# Designing a minibinder against a bacterial cyclase

The target was a bacterial cyclase, or possibly one domain of it.

Target sequence: MVRESPFGDSRGSKTKKEINVITLIARHQVADWDKWFAVYEEQRGQLAGMGVTGEAALRSTTDGNDVVVRHEFDSLEAAEEFIKQTENPEMAEALRAGGVDPDTLTMELFHCH

Starting binder sequence: MSEEERKRRRRERLRRALRRLRRMERRIDEMERRGDGDKDVIEAQRYLVKFLLFLVYRMLEKA

Computed backbone of the complex, before any changes:
Amino acid sequence: MVRESPFGDSRGSKTKKEINVITLIARHQVADWDKWFAVYEEQRGQLAGMGVTGEAALRSTTDGNDVVVRHEFDSLEAAEEFIKQTENPEMAEALRAGGVDPDTLTMELFHCH
Amino acid sequence: MSEEERKRRRRERLRRALRRLRRMERRIDEMERRGDGDKDVIEAQRYLVKFLLFLVYRMLEKA
Repeated sequence: MVRESPFGDSRGSKTKKEINVITLIARHQVADWDKWFAVYEEQRGQLAGMGVTGEAALRSTTDGNDVVVRHEFDSLEAAEEFIKQTENPEMAEALRAGGVDPDTLTMELFHCH
Repeated sequence: MSEEERKRRRRERLRRALRRLRRMERRIDEMERRGDGDKDVIEAQRYLVKFLLFLVYRMLEKA
């Protein structure tokens, strides 16, 4: 039945060096998956306006409170600015309110090849 | 596309995001006033919208 991914994204998307996709992998614990995902689901549409070209929320199969969020950016500078702003103390309060344990948050950047 | 044109398009996207986030703030206020929805989720949405607004303002300052 399920043979092909319904989420093919780009069709010959290789443009000439004008787009340099960066993948952000953010991992953290949440207090309550259902509440966290309700917040994420409401806000995920705003990310496109901020330069995020792709995203996913992933839930561990062995720990339902262990979450990975993937964001794609169109430049390293955009991704680095995003990470820098997440270190703001006000952001720590926002993360807790959304059910994220900020002491468990890790973020890494990768070039997408 | 020129570097200048690229910067103008980025600013326009950010301004559109700002307007959408401001509308979301107003909707969150209305939901809270009406007692509509889960209070914890509404509060989390408010903090996240505040964070996204802060981020958009910082990106606009750098542009």

All structures and binding effects were computed, so they are plausible estimates rather than measurements.

## The binder's two helices

The first mutant carried Leu14Met in the binder's first helix. The starting design could not be placed reliably on the target, so Leu14 had no known partners. The predicted affinity class was essentially unaltered. The complex remained undefined, and the starting design stayed the running best.

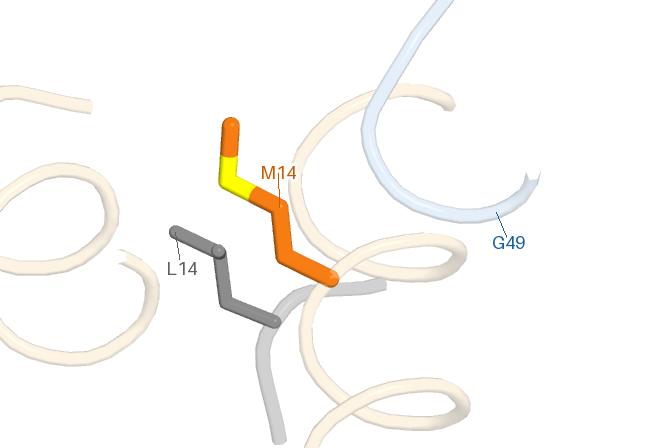
Leu14Met near target Gly49, with the old side chain gray, the new one orange and target residues blue. These views use one predicted model apiece and draw its polar contacts as dashes; the text follows the consensus of the predictions, so the two can differ.

Arg58Gln removed a positive charge, with no assignable contacts, from the second helix. With it in place, predicted binding fell. No dependable structure emerged to explain why.

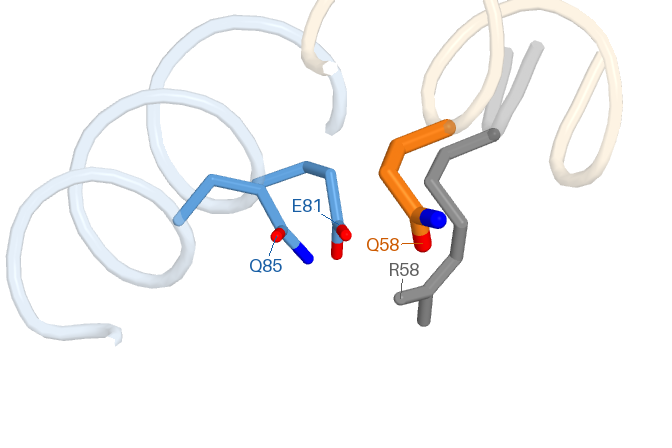
Arg58Gln with target Glu81 and Gln85.

Asp40Met and Leu48Val replaced an acid and shortened a hydrophobic side chain in the second helix, where contacts were still unknown. When they were introduced, the modelled complex was weaker. Its geometry stayed uncertain, and neither change could be singled out.

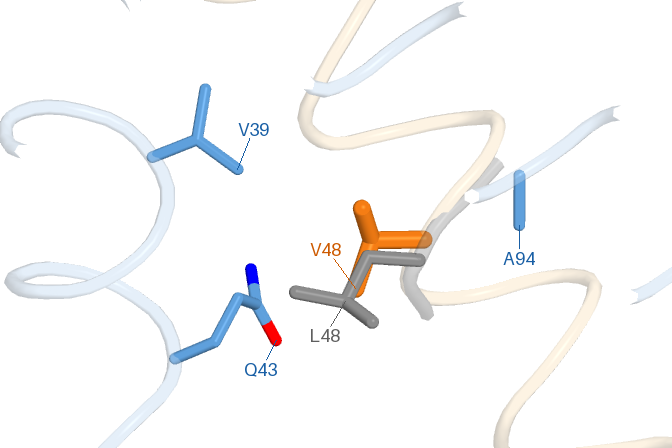
Leu48Val with target Val39, Gln43 and Ala94.

Asp40Glu and Ala44Asn enlarged two residues a turn apart, again without known partners. According to the prediction, they made the binder worse at holding the target. No reliable contacts were available to suggest a cause.

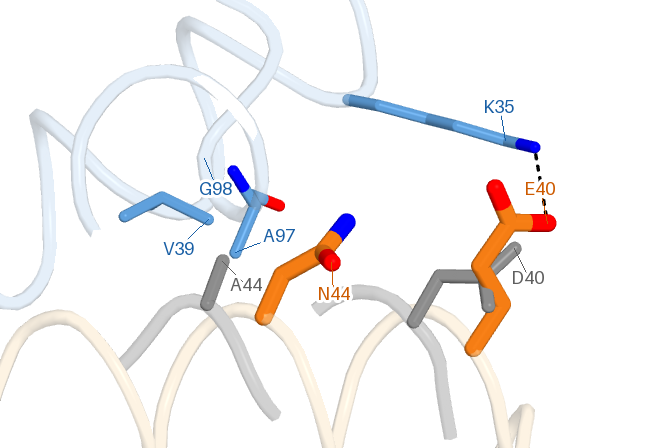
Ala44Asn and Asp40Glu with target Lys35, Val39, Ala97 and Gly98.

Arg58Asn put a shorter amide at the still unplaced position 58. Once it was introduced, the predicted interaction persisted about unaltered, with no settled binding mode. Since asparagine is also neutral, lost charge alone could not explain the glutamine result.

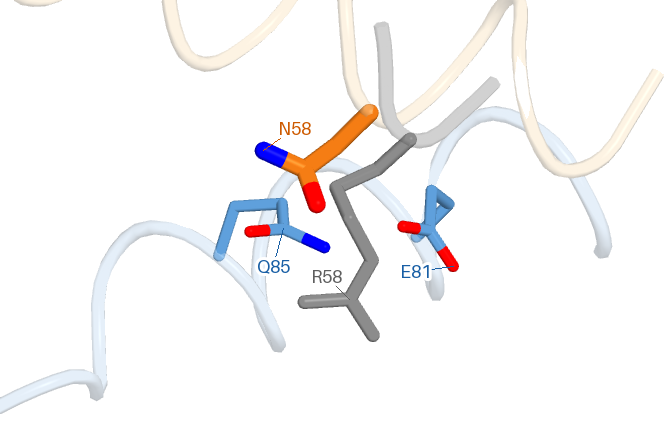
Arg58Asn with target Glu81 and Gln85.

Phe51Tyr and Arg58His added a hydroxyl and an imidazole to the second helix, at sites lacking defined contacts. The predicted affinity class was compromised. The model again offered no trustworthy arrangement, and the pair was dropped.

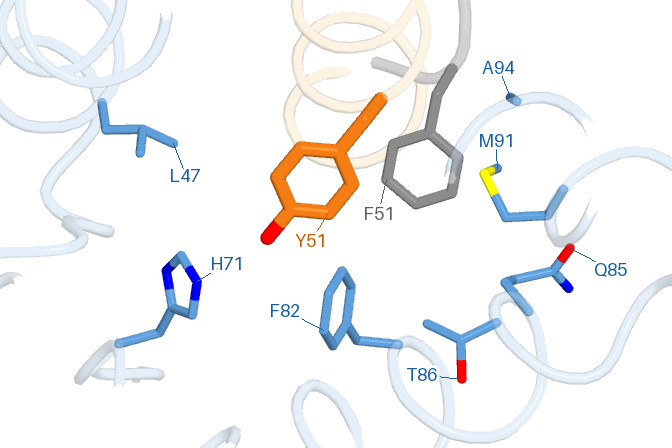
Phe51Tyr with target Leu47, Phe82, Thr86 and Met91.

Val56Ala trimmed another second-helix residue whose surroundings were unresolved. With it in place, predicted binding rose, and this mutant became the running best. A well-defined complex appeared, with Ala56 against target Met50. Alanine favors helices more than valine does and takes less room, either of which may have helped the binder settle.

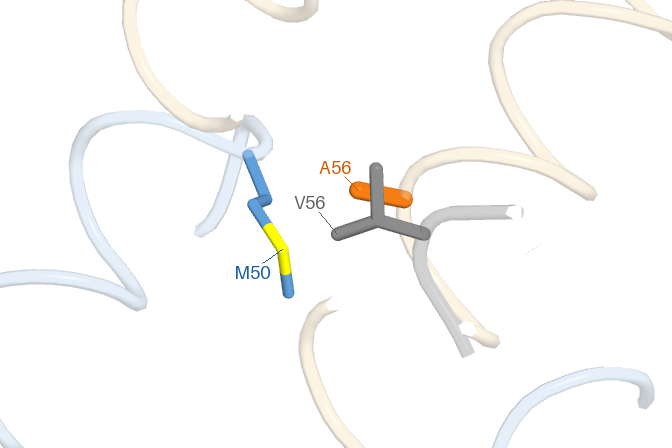
Val56Ala with target Met50.

## Contacts around target Val39, Gln43 and Gln46

Arg27Lys and Ala44Lys were made together. Binder Arg27 had formed a salt bridge with target Glu42, while Ala44 lay against target Val39 and Ala97. The modelled complex was far weaker and lost its defined arrangement. A long, charged lysine probably suited that nonpolar patch poorly, although a disturbed salt bridge may have contributed.

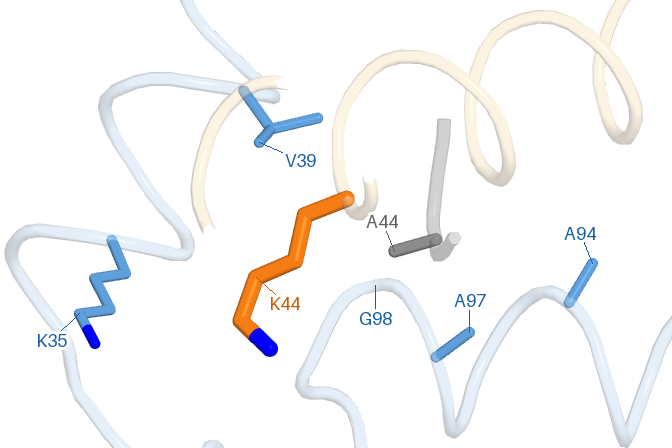
Ala44Lys with target Lys35, Val39, Ala97 and Gly98.

Leu48Ile and Phe51Arg came next. Binder Leu48 had touched target Gln43 and Ala94, and Phe51 had rested on target Gln85, Asn88 and Met91. According to the prediction, the pair made the binder much worse at holding the target. No reliable placement survived. Replacing an aromatic ring with a charge beside the methionine seemed the likelier cause, but it was not tested alone.

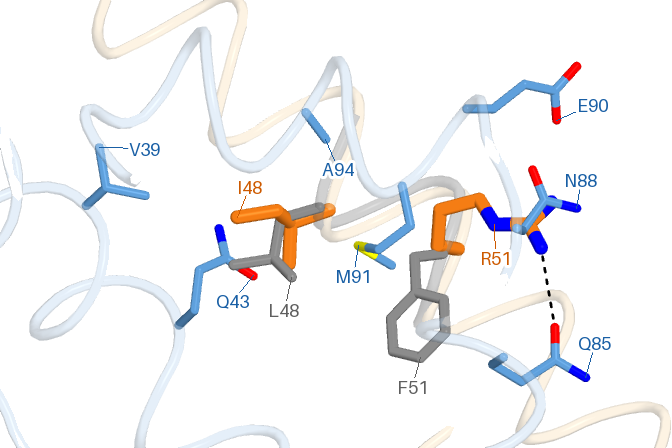
Phe51Arg and Leu48Ile with target Gln43, Gln85, Asn88, Met91 and Ala94.

Leu21Ile altered a first-helix residue that packed against target Gln46. Once it was introduced, the predicted interaction weakened. The binder's position became uncertain, suggesting that this site was sensitive to shape, since the two residues are isomers.

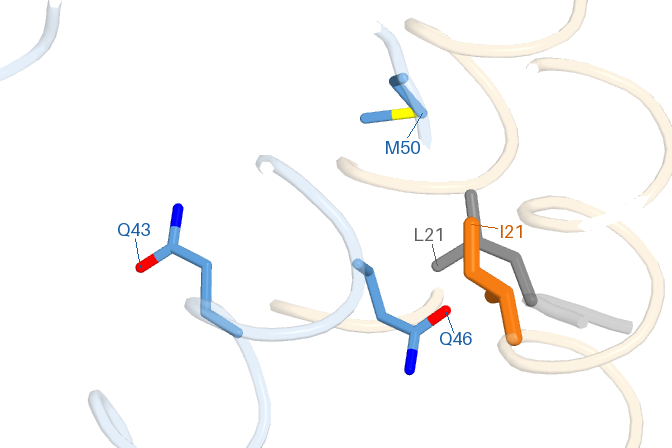
Leu21Ile with target Gln43, Gln46 and Met50.

Leu48Thr and Leu52Tyr replaced two binder leucines, the first contacting target Gln43 and Ala94, the second target Gln43 and Met50. The predicted affinity class improved, and both changes entered the running best. Thr48 kept only Gln43, while Tyr52 lay on target Leu47 and Met50. The ring plausibly covered this hydrophobic pair better, and threonine may have suited the polar glutamine, but their contributions could not be separated.

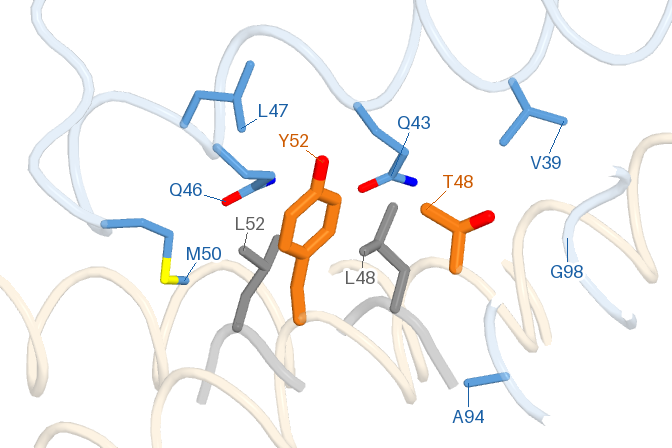
Leu52Tyr and Leu48Thr with target Gln43, Gln46, Leu47 and Met50.

Arg10Lys changed a first-helix residue with no persistent target contact, and Tyr52Glu removed the ring from target Leu47 and Met50. With both in place, predicted binding fell sharply. The complex was no longer well defined, most likely because a carboxylate is costly to bury against nonpolar side chains.

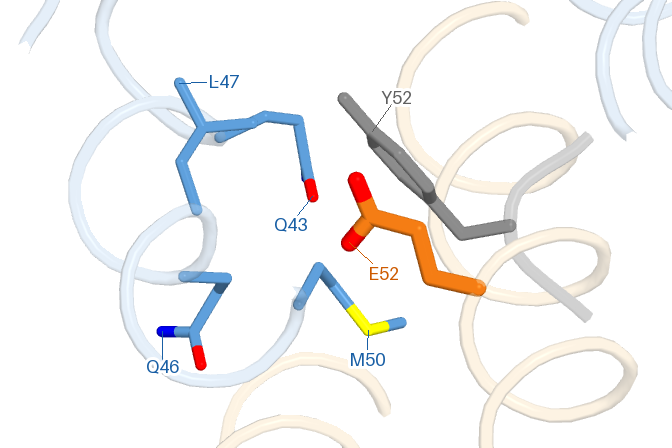
Tyr52Glu with target Gln43, Gln46, Leu47 and Met50.

Leu21Phe enlarged the binder residue touching target Gln46, and Ala44Ser added a hydroxyl to the one touching target Val39. When they were introduced, the modelled complex was much weaker. It had no dependable geometry. The ring may have fitted poorly in leucine's place, the serine may have been too polar, or both.

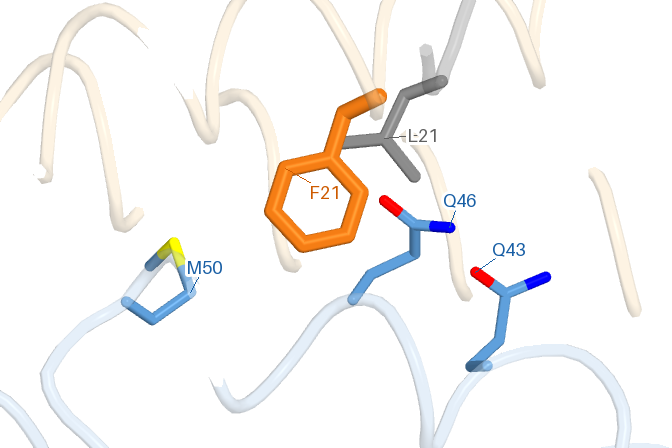
Leu21Phe with target Gln43, Gln46 and Met50.

## The edges of the binding surface

Ala44Ile and Tyr47Gly redistributed bulk along the second helix. Ala44 had contacted target Val39, whereas Tyr47 only grazed target Ala94 and Ala97. According to the prediction, the pair made the binder better at holding the target, and it was carried forward. Ile44 reached target Lys35, Val39 and Gly98, while Gly47 remained marginal. Binder Gln45 exchanged packing for a hydrogen bond with target Glu42, and binder Lys50 and Phe54 met target Ala94 and Glu90, respectively. Isoleucine perhaps filled the nonpolar patch while removal of the ring let the helix sit closer.

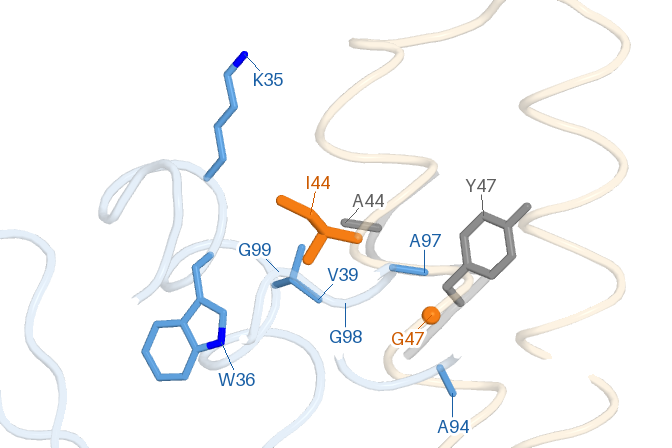
Ala44Ile and Tyr47Gly with target Lys35, Val39, Ala94, Ala97 and Gly98.

Arg20Tyr replaced a first-helix residue that hydrogen-bonded to target Gln46. Once it was introduced, the predicted interaction strengthened, giving a new running best. Tyr20 packed on Gln46 and hydrogen-bonded to the backbone of target Glu42, so the gain probably came from combining a flat packing surface with a polar tip. Binder Arg13 also formed a salt bridge with target Asp74, and binder Met24 and Glu43 gained contacts, although Phe54 left target Glu90.

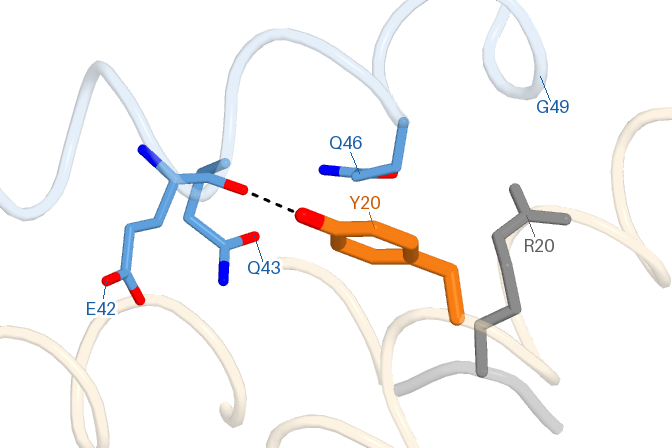
Arg20Tyr with target Glu42, Gln43, Gln46 and Gly49.

Met31Ala shortened a first-helix residue without lasting target contacts, and Phe54Leu replaced a ring lying on target Gln85 and Met91. The predicted affinity class improved, and both changes were kept. Ala31 still made no stable contact, while Leu54 touched target Glu90 and Met91. Binder Tyr20 spread onto target Gln43 and Gly45, and binder Arg10 paired with target Glu81. The salt bridges from binder Arg13 and Arg27 disappeared, as did the packing of binder Glu43. The smaller leucine may have allowed a favorable shift, though an indirect effect of Ala31 could not be excluded.

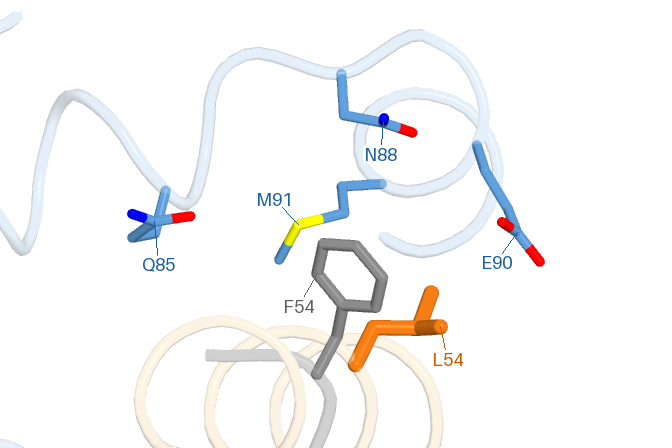
Phe54Leu with target Gln85, Asn88, Glu90 and Met91.

## The interface as a whole

This mutant was the overall best, with a confidently modelled interface and far better predicted binding than the start. It carried Arg20Tyr, Met31Ala, Ala44Ile, Tyr47Gly, Leu48Thr, Leu52Tyr, Phe54Leu and Val56Ala.

Final binder sequence: MSEEERKRRRRERLRRALRYLRRMERRIDEAERRGDGDKDVIEIQRGTVKFYLLLAYRMLEKA

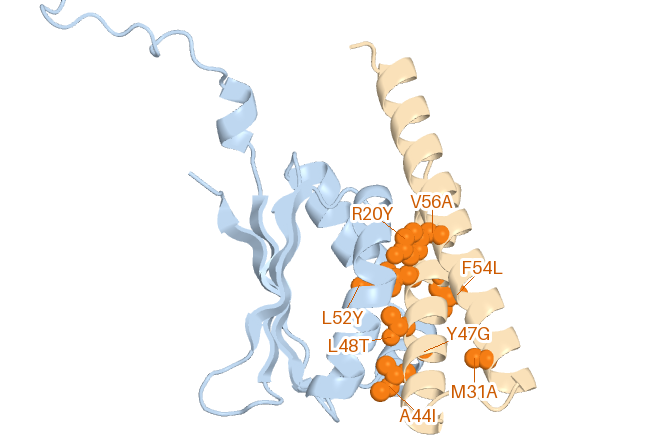
The final complex, with the target pale blue, the binder pale orange and the changed side chains as orange spheres.

The predictions favored a largely hydrophobic second helix. Binder Tyr52, Leu55, Met59 and a small Ala56 gathered around target Met50, while binder Phe51, Leu54 and Leu55 covered target Met91. Toward target Val39, the preferred arrangement was a nonpolar isoleucine at binder position 44, glycine at 47 and threonine at 48, although these were only introduced in pairs. On the first helix, Tyr20 and Leu21 were favored against target Gln46.

Polar contacts bordered this core: binder Asp38 and Asp40 with target Lys35, Arg10 with target Glu81, Gln45 with target Glu42, and Arg58 with target Gln85. Some peripheral salt bridges came and went as predicted binding improved, so they appeared less important than packing. The predictions argued against replacing binder Leu21 with isoleucine or phenylalanine, against polar residues at 44, and especially against charges at 44, 51 or 52, though only Leu21Ile among these was tested alone.